Designing a nanobody against a YlxP-like protein

The target is a YlxP-like protein from Clostridiaceae, or possibly one domain of it. Its binding site spans a helix and a strand, where charged side chains mingle with hydrophobic ones.

Target sequence: MVIAFGVFHLKLHEAHSLKEKRSVTQSLIHRIRNKFNASCSEVGLNDVIGDIEIGVCVVNSSKVVAEKQAAQIGEFIYNHAQAELIEERVELIYV

Starting nanobody: EVQLQASGGGLVQAGGSLRLSCAASGRTISNFKAAWFRQAPGKEREFVTAINSDGVPLSYTDSVKGRFTISRDNAKNTVYLEMNSLKPEDTAVYYCATRVVQSSDDVDNQELYNYWGQGTQVTVSS

Folding the sequences together gives this model.
Amino acid sequence: MVIAFGVFHLKLHEAHSLKEKRSVTQSLIHRIRNKFNASCSEVGLNDVIGDIEIGVCVVNSSKVVAEKQAAQIGEFIYNHAQAELIEERVELIYV
Amino acid sequence: EVQLQASGGGLVQAGGSLRLSCAASGRTISNFKAAWFRQAPGKEREFVTAINSDGVPLSYTDSVKGRFTISRDNAKNTVYLEMNSLKPEDTAVYYCATRVVQSSDDVDNQELYNYWGQGTQVTVSS
């Protein structure tokens, strides 16, 4: 069994309040959950207006499939988040 | 969305040298592992070498050890393959590839690479 998890750091240049930041963050989280059937949450920088840190994970029996899903999630964030993706780290865990 | 362009191939005599470049555009590859693969005429694509995101070489296939050096310049979003003491057996199309996973040890498994360049031809004459 393989778990792929990623941590993604985004810069949010246009938000002026935590309410605006959280609106962008929750929209992205719901879209990732729906499109990829992934576990996804804000995992850091929760009270920082200009920064979003989200964690995502997927489970699969196939290493190849898990890596492809992780790459597709990163591509989705880069192209569709209303924030700038500035760093990503993706890891595999064998169970 | 990550686009890789391999270049620097050409015709060279045995014992010569070439330097291949793999320039990335779109999303940065500075957090990705990178590798070079090659495919000789009538053969399957084979692993040559890989490099970690921090610029540390991870492995080399035995036939190129001591002759080839992988490197990267993350500021230029580019990976390199320096090839010395070239042999006719090195004749192939050379492909660069990247993968998003940082912690895996299976660097020679081409199925794990997410983004691929179109390749550059290297021809070594005797």
């Amino acid at each position: 069994m393989v778990i792929a998890f990623g941590v993604f750091h985004l810069k949010l240049h246009e938000a002026h309040s935590l309410k605006e930041k959280r609106s962008v963050t929750q929209s992205l989280i719901h879209r990732i959950r729906n499109k990829f059937n992934a576990s996804c949450s804000e995992v850091g920088l929760n009270d920082v207006i200009g920064d979003i840190e989200i964690g995502v994970c997927v489970v699969n029996s196939s290493k190849v499939v898990a890596e492809k899903q992780a790459a597709q999630i990163g591509e989705f964030i880069y192209n569709h988040a209303q924030a700038e993706l500035i760093e990503e780290r993706v890891e595999l865990i064998y169970v | 969305e990550v686009q890789l362009q391999a270049s620097g191939g050409g015709l060279v005599q045995a014992g010569g040298s070439l330097r291949l470049s793999c320039a990335a555009s779109g999303r940065t590859i500075s957090n990705f592992k990178a590798a070079w693969f090659r495919q000789a005429p009538g053969k399957e694509r084979e692993f040559v070498t890989a490099i970690n995101s921090d610029g540390v070489p991870l492995s080399y296939t035995d036939s190129v050890k001591g002759r080839f050096t992988i490197s990267r310049d993350n500021a230029k979003n580019t990976v390199y393959l320096e090839m010395n003491s070239l042999k006719p057996e090195d004749t192939a199309v050379y492909y660069c590839a990247t993968r998003v996973v940082q912690s895996s040890d299976d660097v020679d498994n081409q199925e794990l690479y997410n983004y691929w360049g179109q390749g550059t031809q290297v021809t070594v004459s005797s």

All structures and outcomes here are computational predictions, and none has been measured in an experiment. Numbering is sequential along each chain and follows no antibody scheme. Each step makes replacements in the parent, the best nanobody so far, and is judged against it.

1. Problem: Arg27 in CDR1 forms a salt bridge with target Glu88, hydrogen-bonds to the Gly74 backbone and lies against Glu75 and Tyr78. What does Arg27→Asn do? Solution: It scores below the parent and is dropped. The variant cannot be placed reliably on the target. Asparagine probably lacks both the reach and the charge to tie helix and strand together.

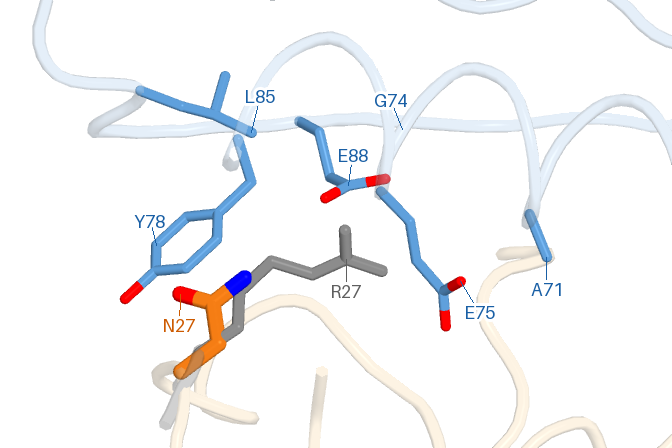
Arg27→Asn near target Gly74, Glu75, Tyr78 and Glu88, with the old side chain gray, the new one orange and target residues blue. In every panel, a dashed line is a polar contact in that particular model; a bond that most other predictions lack is treated as absent in the text.

2. Problem: Val56 in CDR2 has no lasting target contact, while Val101 in CDR3 touches target Glu67 and Leu92. How do Val56→Glu and Val101→Ala fare? Solution: The pair is predicted to improve binding and is kept. Glu56 finds no partner. Ala101 still meets Leu92, and binder residues 100 and 101 both gain backbone hydrogen bonds to Glu67, although binder Glu1 loses one to target Glu75. A smaller side chain may let the loop settle closer, but neither replacement is tested alone.

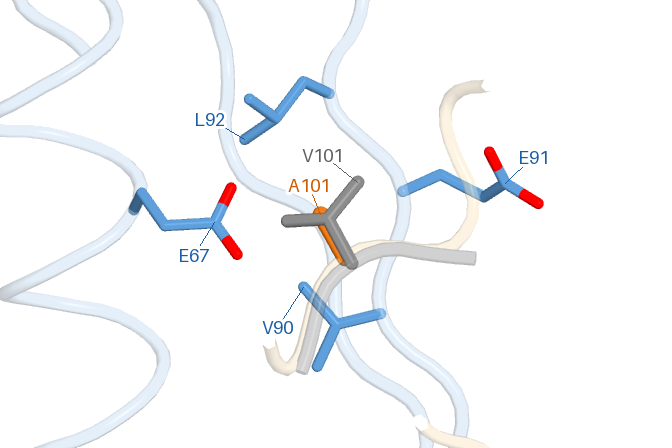
Val101→Ala with target Glu67, Val90, Glu91 and Leu92.

3. Problem: Phe32 in CDR1 rests on target Glu88, and Arg99 in CDR3 forms a salt bridge with target Glu67. What follows from Phe32→Arg with Arg99→Thr? Solution: The variant ranks far worse, so the parent stays. No dependable arrangement of the complex emerges. Removing an aromatic contact and a charge pair together may loosen both loops.

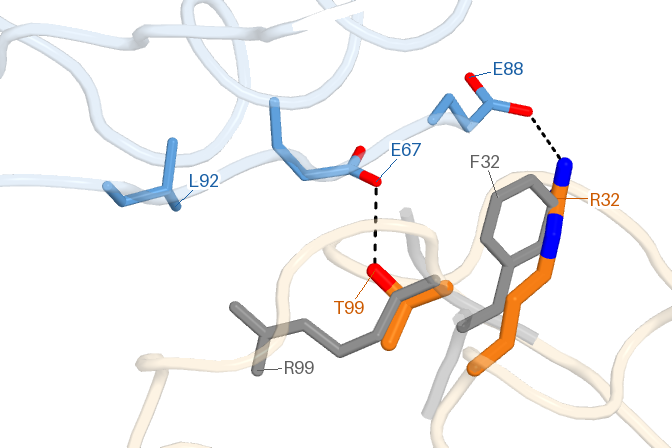
Phe32→Arg and Arg99→Thr with target Glu67, Glu88 and Leu92.

4. Problem: In CDR3, Gln102 hydrogen-bonds backbone to backbone with target Val90, and Ser103 grazes target Glu91. What about Gln102→Arg with Ser103→Lys? Solution: They are predicted to diminish binding greatly and are discarded. The binding geometry becomes uncertain, leaving no contacts to interpret. Despite the acidic residues nearby, two adjacent positive charges might disturb the loop where it meets the strand.

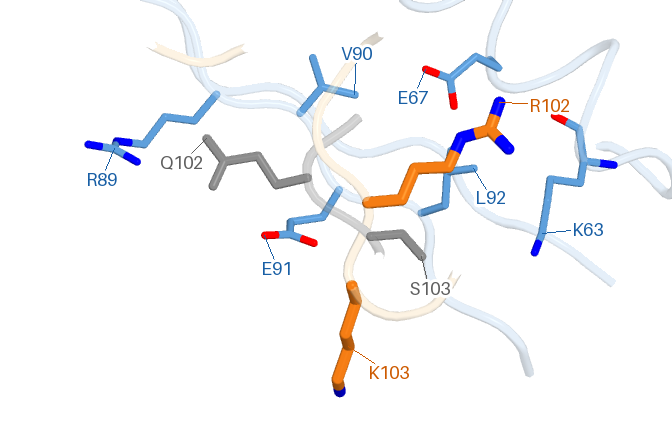
Gln102→Arg and Ser103→Lys, laid onto the parent's pose, with target Arg89, Val90, Glu91 and Leu92.

5. Problem: Val100 in CDR3 nestles among target Ala70, Ala71 and Val90, its backbone bonded to Glu67. What is the effect of Val100→Leu? Solution: It is computed to be unfavorable, and valine stays. Leucine touches target Glu88 and Val90 but loses both alanines and the backbone bond, while binder Tyr115 gains a hydrogen bond to target Glu75. The longer side chain seems too large for the space beside the helix.

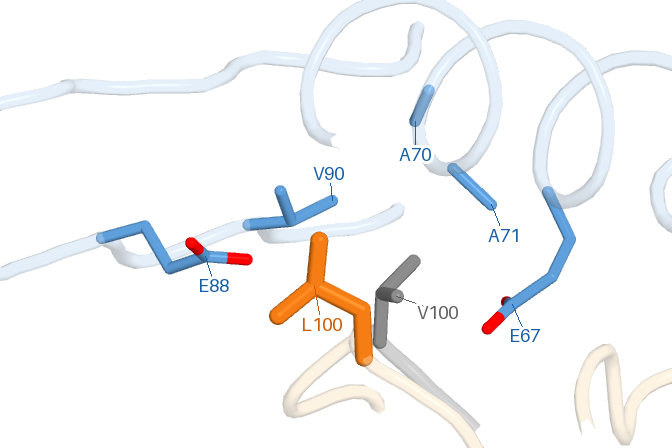
Val100→Leu with target Glu67, Ala70, Ala71, Glu88 and Val90.

6. Problem: Gly26 in CDR1 only brushes target Tyr78. Where does Gly26→Arg rank? Solution: It ranks about level with the parent and is not adopted. Arg26 makes a backbone hydrogen bond to Tyr78, but its charged side chain apparently adds little.

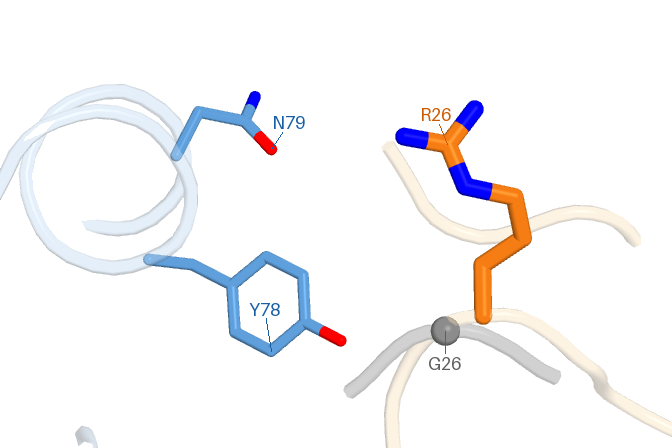
Gly26→Arg with target Tyr78 and Asn79.

7. Problem: Leu112 in CDR3 sits against target Lys63 and Val64. What happens with Leu112→Thr? Solution: The replacement is predicted to impair binding and is rejected. Threonine only skims these residues and target Glu67, which loses its bonds to the backbone of binder Val100 and Ala101. A longer hydrophobic side chain probably braces the loop against the helix.

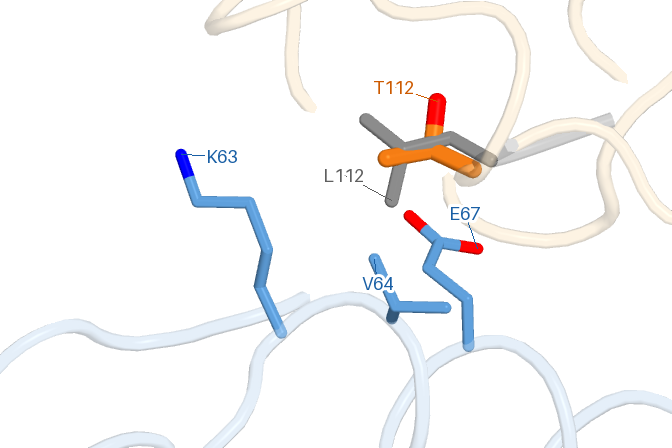
Leu112→Thr with target Lys63, Val64 and Glu67.

8. Problem: Binder Arg99 pairs with target Glu67, and Leu112 covers target Lys63 and Val64. How do Arg99→Tyr and Leu112→Met compare? Solution: They score about the same as the parent, which stays. Tyr99 lies against Glu67 without a salt bridge, and Met112 preserves leucine's contacts. Binder Ser103 and Tyr115 gain packing with target Glu91 and Ala71, respectively, perhaps offsetting the lost charge pair.

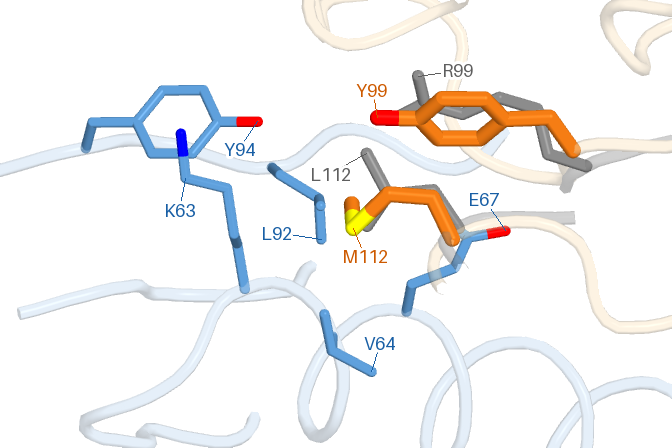
Arg99→Tyr and Leu112→Met with target Lys63, Val64 and Glu67.

9. Problem: Asn31 in CDR1 hydrogen-bonds to the backbone of target Glu88. What does Asn31→Thr do? Solution: It is computed to be roughly neutral and is left behind. Threonine keeps the bond and also touches target Arg89, suggesting that either small polar residue can serve.

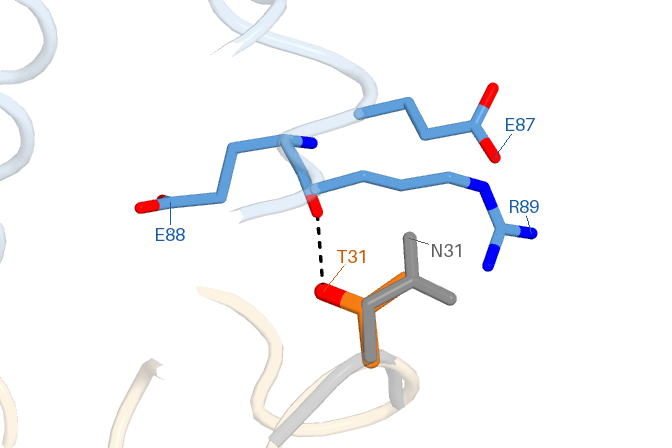
Asn31→Thr with target Glu87, Glu88 and Arg89.

10. Problem: Binder Arg99 offers target Glu67 both packing and an opposite charge. How does Arg99→Trp fare? Solution: It ranks worse, so arginine remains. Tryptophan touches Glu67 and hydrogen-bonds to it. Since uncharged tyrosine is tolerated within the pair in step 8, the larger ring may matter as well as the missing charge.

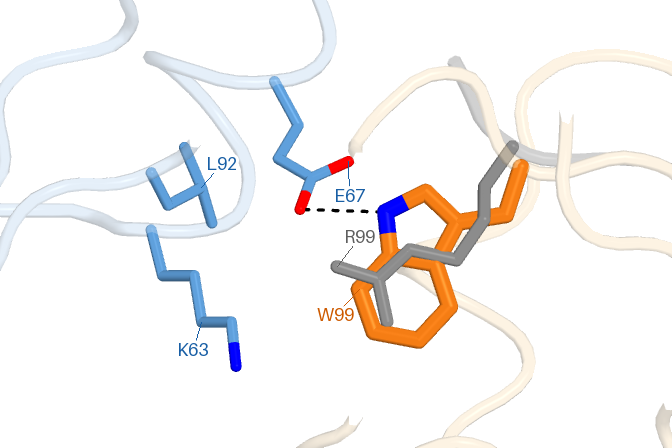
Arg99→Trp with target Lys63, Glu67 and Leu92.

11. Problem: Lys33 in CDR1 makes no persistent contact with the target. What comes of Lys33→Leu? Solution: This variant scores above the parent and takes its place. Leu33 has no steady partner either, though binder Tyr115 now meets target Ala71. The contacts leave the gain largely unexplained; an effect on the nanobody's own loop packing is possible.

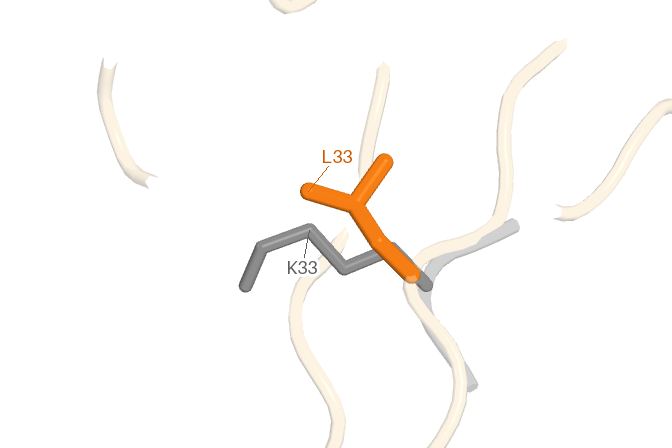
Lys33→Leu, with no target residue close enough to draw.

12. Problem: Binder Gly26 lightly touches target Tyr78, and Asn109 in CDR3 has no regular partner. What results from Gly26→Val with Asn109→Asp? Solution: Together they are predicted to boost binding, and both are carried forward. Val26 makes a backbone hydrogen bond to Tyr78, Asp109 forms a salt bridge with target Lys63, and binder Asp106 hydrogen-bonds to target Tyr94. Binder Asn31 trades hydrogen bonds for packing at target Glu87 and Glu88. The new charge pair plausibly helps, though its share is not isolated.

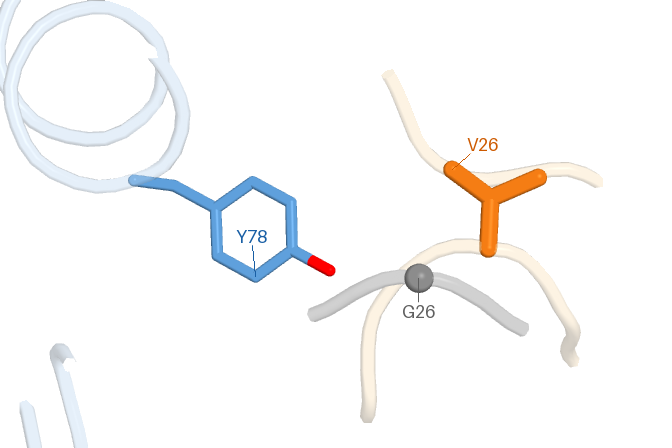
Gly26→Val with target Tyr78.

13. Problem: Binder Asn31 now lies against target Glu87 and Glu88. What should we expect from Asn31→Lys? Solution: It scores far below the parent and is dropped. The model gives no trustworthy placement for this variant. Given that threonine is tolerated, lysine may simply be too long here, however attractive the neighboring glutamates look.

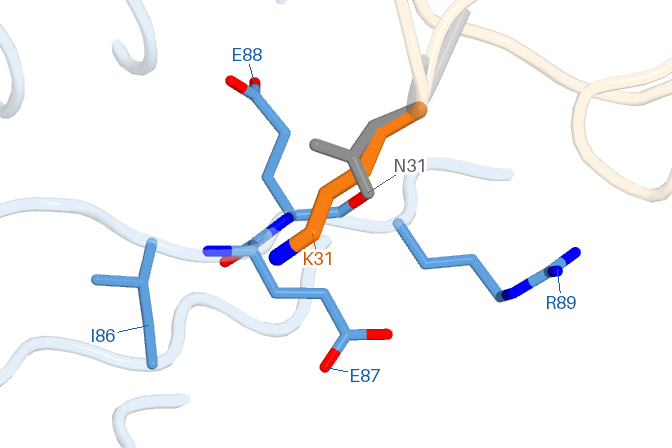
Asn31→Lys, laid onto the parent's pose, with target Ile86, Glu87, Glu88 and Arg89.

14. Problem: In CDR3, Gln102 bonds to the backbone of target Val90, and Asn114 touches target Ala71. What do Gln102→Trp and Asn114→Trp do? Solution: Predicted binding is essentially unchanged, and neither is kept. Trp102 retains the backbone bond and reaches target Arg89, while Trp114 covers target Lys68 and Ala71. Binder Val100 and Ala101 lose their packing against Val90, so gains and losses may cancel.

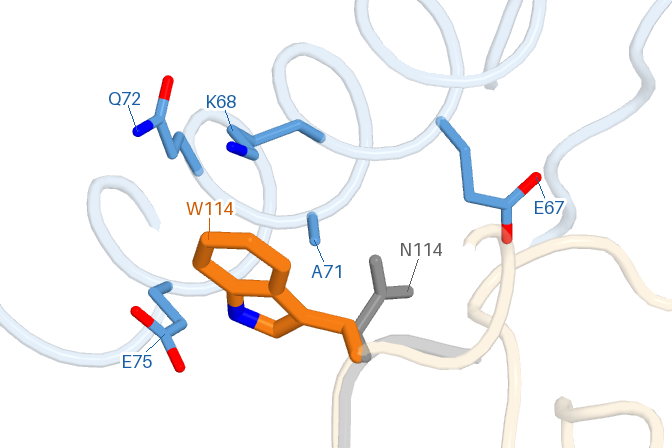
Asn114→Trp with target Lys68, Ala71 and Glu75.

15. Problem: Thr28 in CDR1 has no consistent target contact. How does Thr28→Pro rank? Solution: It ranks better and gives the new parent. Pro28 rests against target Tyr78, which loses its bond to binder Val26, and binder Arg27 hydrogen-bonds to the target Gly74 backbone again. Proline's ring suits an aromatic neighbor and may also stiffen the loop.

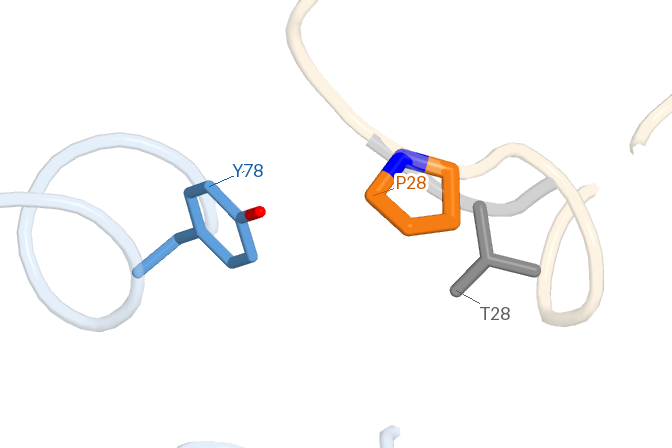
Thr28→Pro with target Tyr78.

16. Problem: Binder Gln102 holds the backbone of target Val90, and Asp109 pairs with target Lys63. What follows from Gln102→Glu with Asp109→Asn? Solution: The combination is computed to be unfavorable and is set aside. Glu102 keeps the backbone bond, but Asn109 lets go of Lys63, which pairs with binder Asp106 instead. Binder Arg27 also loses a salt bridge to target Glu75. This fits a useful role for Asp109, although an added negative charge near target Glu91 could also be responsible.

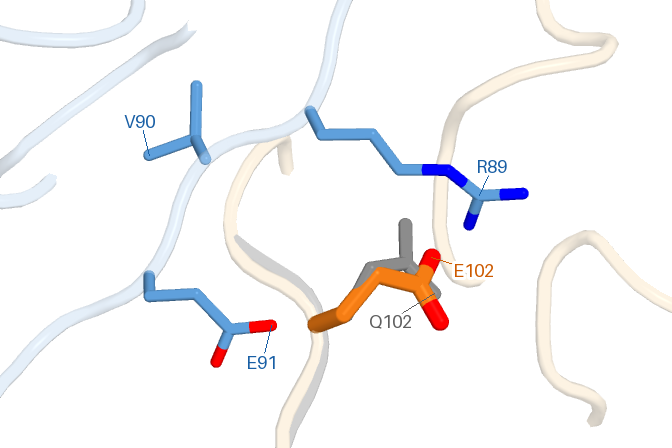
Gln102→Glu with target Arg89, Val90 and Glu91.

17. Problem: Binder Ala101 touches target Val90, Glu91 and Leu92 and bonds through its backbone to Glu67, while Leu112 meets target Lys63, Val64 and Glu67. What about Ala101→Trp with Leu112→Met? Solution: They are predicted to impair binding, and the parent stands. Met112 keeps the same contacts, and Trp101 reaches Lys63 but leaves Val90. Binder Arg99, Gln102 and Asp106 lose their bonds to target Glu67, Val90 and Tyr94, respectively. Because methionine is tolerated in step 8, tryptophan's bulk is the likelier cause, though neither is tested alone.

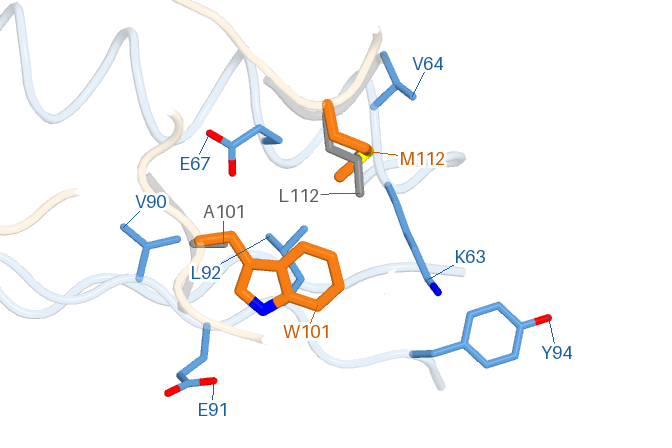
Ala101→Trp and Leu112→Met with target Lys63, Val64, Glu67, Val90 and Leu92.

The best design is the one from step 15, carrying Gly26→Val, Thr28→Pro, Lys33→Leu, Val56→Glu, Val101→Ala and Asn109→Asp. It ranks far better than the starting nanobody, and its interface is predicted with confidence.

Final nanobody: EVQLQASGGGLVQAGGSLRLSCAASVRPISNFLAAWFRQAPGKEREFVTAINSDGEPLSYTDSVKGRFTISRDNAKNTVYLEMNSLKPEDTAVYYCATRVAQSSDDVDDQELYNYWGQGTQVTVSS

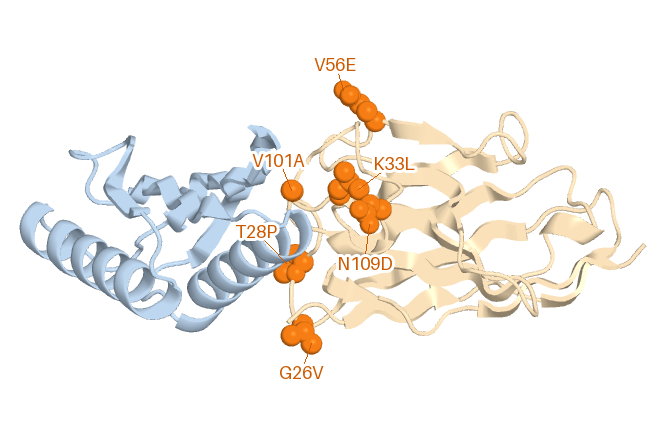
The final complex, with the target pale blue, the binder pale orange and side chains that differ from the start shown as orange spheres.

What, then, does this target want? In CDR3, the predictions favor compact side chains, Val100 and Ala101, between the target's helix and strand, where the loop's backbone can bond to target Glu67 and, through binder residue 102, to Val90. They favor a sizable hydrophobic residue at binder position 112 against target Lys63 and Val64, along with complementary charges: binder Arg99 facing Glu67 and probably binder Asp109 facing Lys63.

In CDR1, the predictions favor Arg27 spanning target Glu75 and Glu88, Pro28 against target Tyr78, a small polar residue at 31 and leucine at 33, away from direct contact. Binder Phe32 remains against Glu88, though its contribution is never isolated.

They argue against shortening binder residues 27 or 112 to small polar ones, enlarging 100 or probably 101, and placing tryptophan at 99. Nor do the target's many glutamates make positive charge welcome everywhere: the variants adding it at 31, at 32 (with Arg99 removed), or at 102 and 103 together all rank far worse.